Target, a phosphoesterase from Oscillospiraceae: MRIVVISDTHGNSYALESVIMRNTDADWIIHLGDGERELDNFILSHQRMAPKIIHVAGNCDFDSLSDDYFVLPLIGHKLLATHGHLYGVGCSLDKLKALAAANECDIILFGHTHERYQSFEDGFYIMNPGSASIPRDGAKPSFGHIDITPEGDVVTNIVNV

Starting antibody Fv: VH: EVQLLESGGGLVQPGGSLRLSCAASGFTFHTYAMSWVRQAPGKGLEWVSSILLDPDDTYYADSVKGRFTISRDNSKNTLYLQMNSLRAEDTAVYYCARMNFYSKHPGFAMDVWGQGTTVTVSS VL: QAVLTQPASLSASPGASASLTCTLRSGINVVFYQIYWYQQKPGSPPQYLLRYLTDTLKQQGSGVPSRFSGSKDASANAGILLISGLQSEDEADYYCMIQDDDLYVFGGGTKLTVL

The site had two parts. The heavy-chain loops and CDR-L3 met a helical stretch around target Leu44, Gln47 and Arg48, while CDR-L1 and CDR-L2 covered strands bearing target Trp28, Ile54, Phe70 and Pro73. Numbering runs sequentially along each chain. However plausible, all structures and binding effects here were computed, not measured.

## Candidate 1: light-chain 102

With light-chain p.Asp102Asn, the antibody was predicted to far outperform the starting baseline. In CDR-L3, aspartate had formed a salt bridge with target Arg48; asparagine instead lay against that arginine and hydrogen-bonded to its backbone. Heavy-chain Leu53 also gained a backbone hydrogen bond to target Gln47. A neutral amide may have been easier to bury than a charge. This became the baseline.

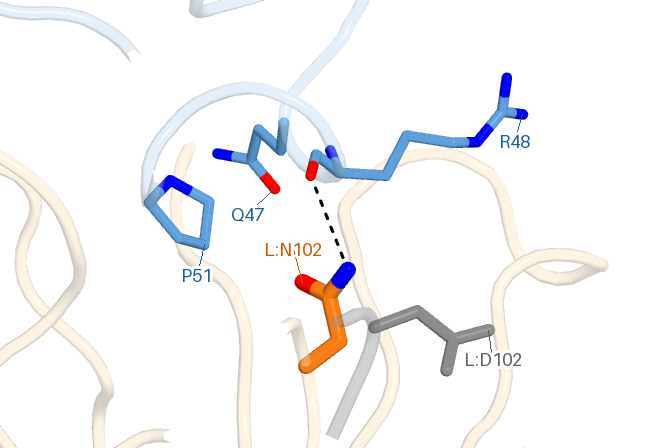
Light-chain p.Asp102Asn, old side chain gray and new orange, with target Gln47, Arg48 and Pro51 in blue. In every panel, a dashed line is a polar contact in that particular model; the text counts only contacts that most of the models share.

## Candidate 2: heavy-chain 103

For heavy-chain p.Ser103Lys, predicted binding was flat. The CDR-H3 serine had only grazed target Glu36 and Asp40, whereas lysine formed salt bridges with both. The cost of stripping water from the charges may have cancelled their attraction. Serine stayed.

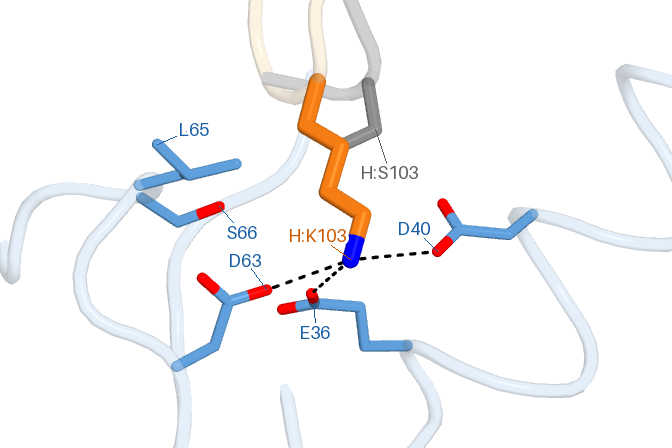
Heavy-chain p.Ser103Lys with target Glu36 and Asp40.

## Candidate 3: light-chain 31

Light-chain p.Val31Ile looked like a wash in the model. Either CDR-L1 side chain rested on target Pro73, and the extra carbon found no new partner. Valine stayed.

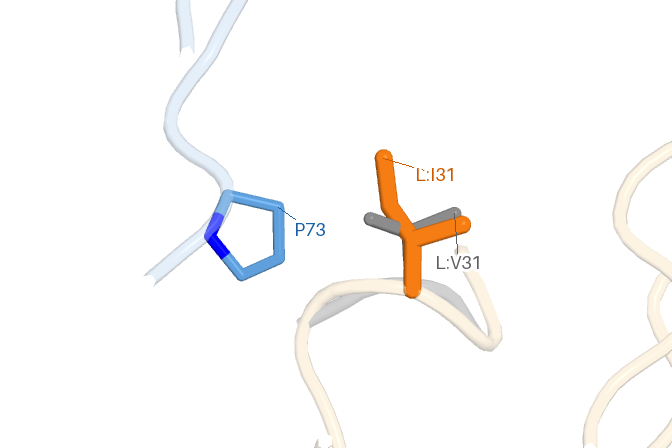
Light-chain p.Val31Ile with target Pro73.

## Candidate 4: heavy-chain 101, light-chain 31

Carrying heavy-chain p.Phe101Arg and light-chain p.Val31Tyr, the antibody was predicted to underperform the baseline. In CDR-H3, arginine kept phenylalanine's contact with target Ile43 and added a salt bridge to Asp40. Tyrosine reached beyond target Pro73 to Met1 and Trp28, forming hydrogen bonds too. However, the pose shifted, and CDR-H2 lost contacts with target Gln47 and Arg48, perhaps outweighing those gains. Neither replacement was tested alone, or kept.

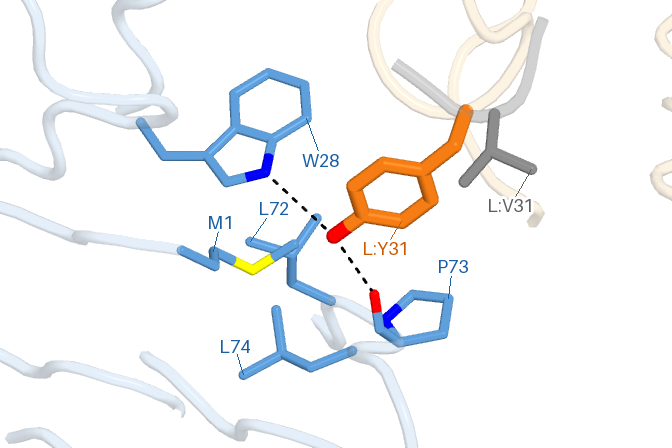
Light-chain p.Val31Tyr with target Met1, Trp28 and Pro73, the old binder superimposed on the new pose.

## Candidate 5: light-chain 99

For light-chain p.Gln99Ile, computed binding was down. The CDR-L3 glutamine had leaned on target Pro51, which the shorter, branched isoleucine scarcely reached. Fit apparently mattered more than hydrophobicity, and glutamine stayed.

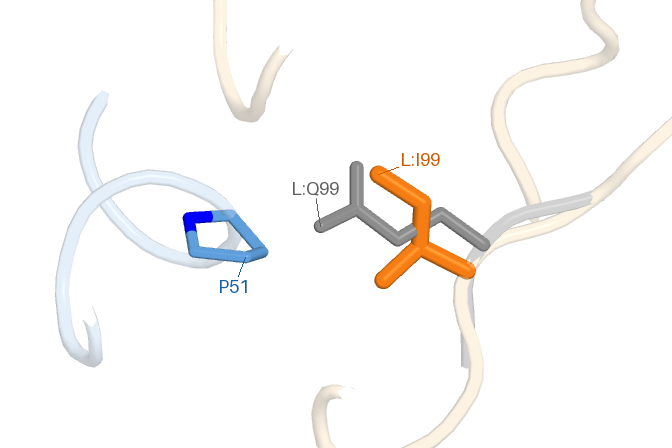
Light-chain p.Gln99Ile with target Pro51.

## Candidate 6: light-chain 57 and 99

Light-chain p.Leu57Trp with p.Gln99Trp looked like a large step backward in the model. The CDR-L2 leucine had sat against target Ile54 and Phe70, and the glutamine against Pro51. The new complex could not be placed reliably, so crowding by the bulky rings was only a guess. Both were discarded.

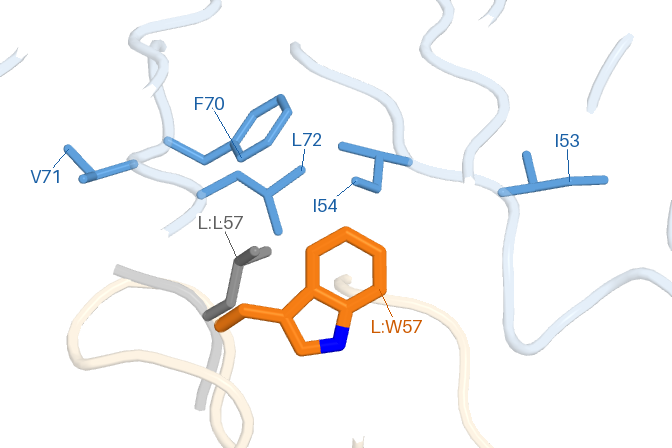
Light-chain p.Leu57Trp with target Ile54, Phe70 and Leu72.

## Candidate 7: heavy-chain 101

With heavy-chain p.Phe101Lys, the antibody matched the baseline in predicted binding. Lysine preserved the contact with target Ile43 and added Ala50, suggesting that its hydrocarbon stem could stand in for the ring. Phenylalanine stayed.

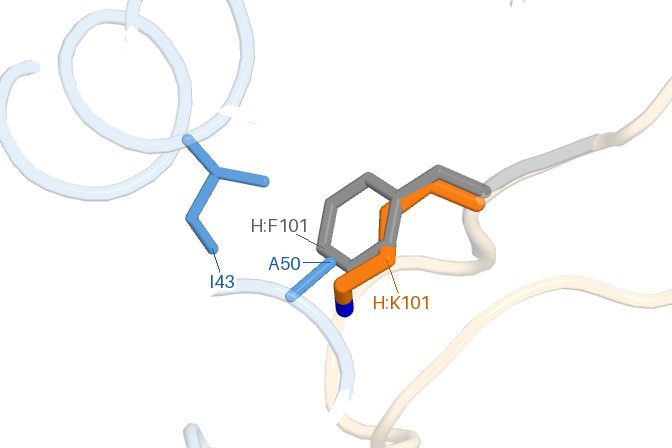
Heavy-chain p.Phe101Lys with target Ile43 and Ala50.

## Candidate 8: heavy-chain 53

For heavy-chain p.Leu53Ala, predicted binding was up. This CDR-H2 position gave up its packing against target Leu44 and Gln47 but kept its backbone hydrogen bond to Gln47. Meanwhile, heavy-chain Lys104 gained contact with target His55. Removing bulk may have let the loops settle more comfortably. This became the baseline.

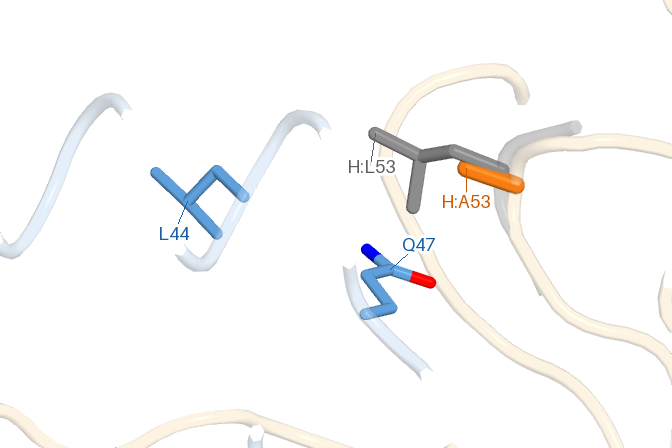
Heavy-chain p.Leu53Ala with target Leu44 and Gln47.

## Candidate 9: heavy-chain 104

Heavy-chain p.Lys104Tyr looked like an even trade in the model. The CDR-H3 lysine had touched target His55 and hydrogen-bonded to Ser66; tyrosine instead lay against Leu65 and Ser66. The baseline stood.

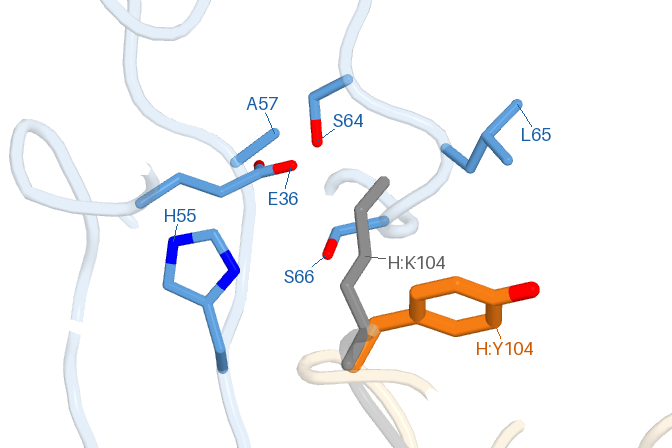
Heavy-chain p.Lys104Tyr with target His55, Leu65 and Ser66.

## Candidate 10: heavy-chain 32

Carrying heavy-chain p.Tyr32Thr, the antibody was expected to bind about as well as the baseline. The CDR-H1 tyrosine had merely brushed target Gln47, and threonine made no lasting contact, so little seemed at stake. Tyrosine stayed.

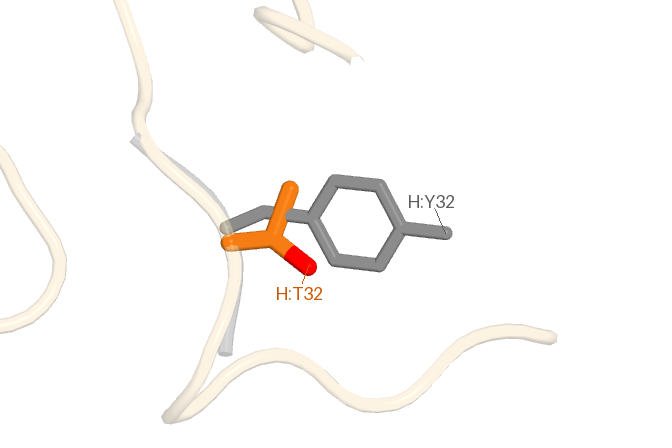
Heavy-chain p.Tyr32Thr, with no target residue near enough to draw.

## Candidate 11: heavy-chain 104 and 105

For heavy-chain p.Lys104Tyr with p.His105Ile, computed binding was up. Tyrosine again met target Leu65 and Ser66, while isoleucine, like histidine, only skimmed Ile53. Heavy-chain Thr31, Tyr102 and Ser103 gained contacts with target Leu44, Leu65 and Leu39, respectively. Since tyrosine alone had been neutral, isoleucine made the difference, at least in this pairing. Its own contacts did not explain why; it may have reshaped CDR-H3. Both replacements entered the baseline.

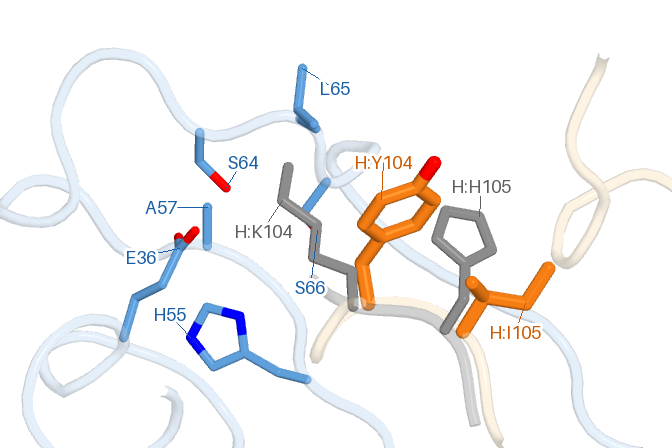
Heavy-chain p.Lys104Tyr and p.His105Ile with target His55, Leu65 and Ser66.

## Candidate 12: heavy-chain 104

Heavy-chain p.Tyr104Phe looked neutral in the model. The ring still rested on target Leu65 and Ser66, suggesting that the hydroxyl was dispensable, although light-chain Gln99 lost its packing against target Pro51. Tyrosine stayed.

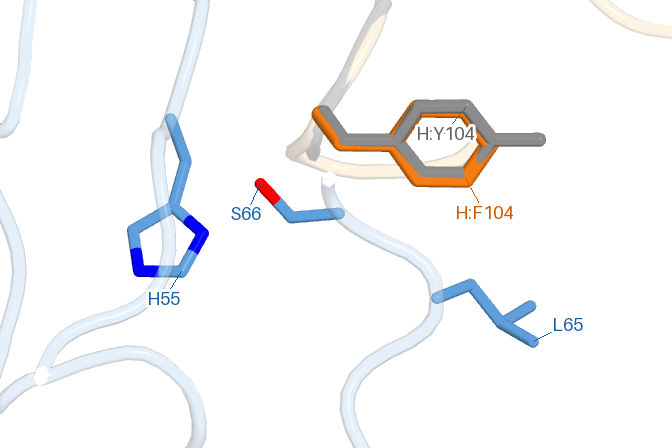
Heavy-chain p.Tyr104Phe with target His55, Leu65 and Ser66.

## Candidate 13: light-chain 57

With light-chain p.Leu57Ile, the antibody equalled the baseline in predicted binding. Isoleucine, similar in size and hydrophobicity, still covered target Ile54 and Phe70, and reaching Leu72 brought no evident benefit. Leucine stayed.

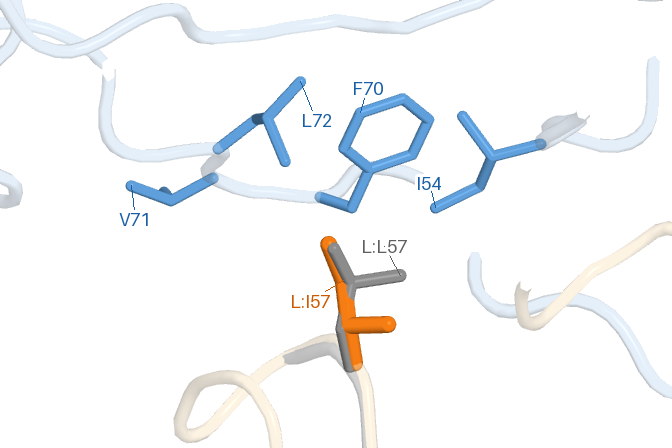
Light-chain p.Leu57Ile with target Ile54, Phe70 and Leu72.

## Candidate 14: heavy-chain 52 and 105

For heavy-chain p.Leu52Asp with p.Ile105Val, predicted binding was sharply down. In CDR-H2, aspartate kept leucine's contact with target Gln47 but exchanged packing against Arg48 for a hydrogen bond to its backbone. Valine, like isoleucine, hardly reached target Ile53, and heavy-chain Thr31 lost target Leu44. Burying a charge, disturbing CDR-H3, or both could have been responsible. Neither replacement was kept.

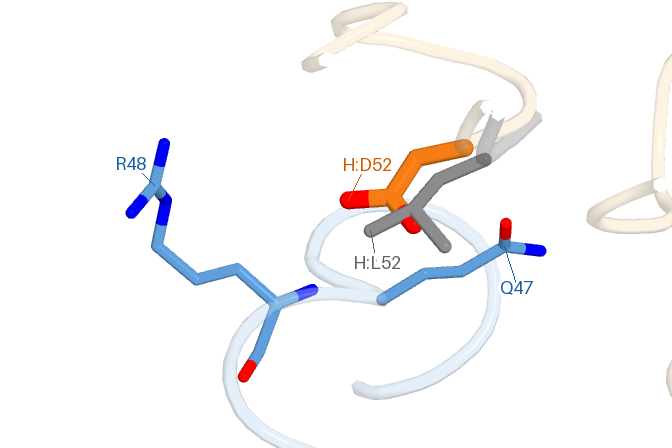
Heavy-chain p.Leu52Asp with target Gln47 and Arg48.

## Candidate 15: light-chain 56 and 57

Light-chain p.Thr56Asp with p.Leu57Gln looked like a major setback in the model. Aspartate retained threonine's contact with target Phe70 and hydrogen bond to the Val71 backbone, but lost Tyr69 and sat near the like-charged Asp67. Glutamine put a polar group against hydrophobic target Ile54 and Phe70, where leucine had been. Either mismatch could have contributed, and the baseline stood.

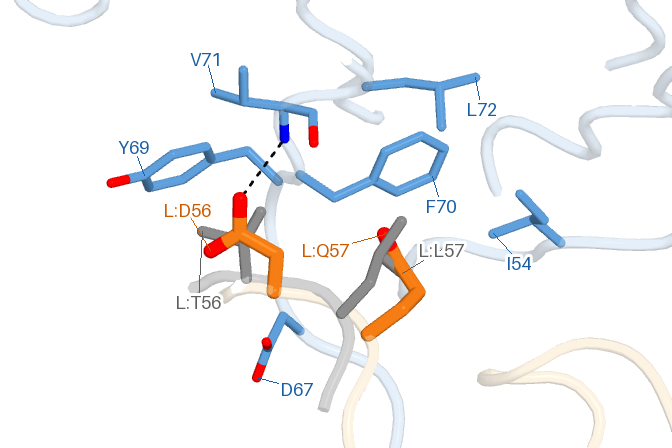
Light-chain p.Thr56Asp and p.Leu57Gln with target Ile54, Asp67, Tyr69 and Phe70.

## What the predictions favored

Candidate 11 was the overall best, with predicted binding far better than the start. It carried light-chain p.Asp102Asn and heavy-chain p.Leu53Ala, p.Lys104Tyr and p.His105Ile.

Its sequence: VH: EVQLLESGGGLVQPGGSLRLSCAASGFTFHTYAMSWVRQAPGKGLEWVSSILADPDDTYYADSVKGRFTISRDNSKNTLYLQMNSLRAEDTAVYYCARMNFYSYIPGFAMDVWGQGTTVTVSS VL: QAVLTQPASLSASPGASASLTCTLRSGINVVFYQIYWYQQKPGSPPQYLLRYLTDTLKQQGSGVPSRFSGSKDASANAGILLISGLQSEDEADYYCMIQDDNLYVFGGGTKLTVL

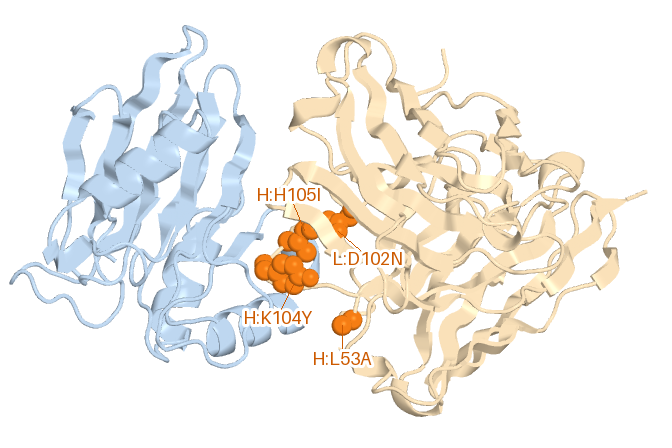
The final complex, target pale blue and binder pale orange, with side chains that differ from the start as orange spheres.

Around target Gln47, Arg48 and Pro51, the predictions favored neutral amides at light-chain 99 and 102 and a small residue at heavy-chain 53, beside the retained Leu52. Heavy-chain 101 accepted a ring or lysine's long stem against target Ile43. Heavy-chain Pro106, Gly107 and Phe108, never varied, supplied packing and a backbone hydrogen bond.

At target Leu65, the preference was an aromatic heavy-chain 104 paired with Ile105. Along the target strands, it was a medium aliphatic residue at light-chain 57, with light-chain Thr54 and Thr56 bonding to the target Val71 backbone.

Added salt bridges brought no predicted gain. The changes to avoid were isoleucine at light-chain 99 and, on the weaker evidence of paired replacements, large rings at light-chain 31, 57 or 99, a polar light-chain 57, and aspartate at heavy-chain 52 or light-chain 56.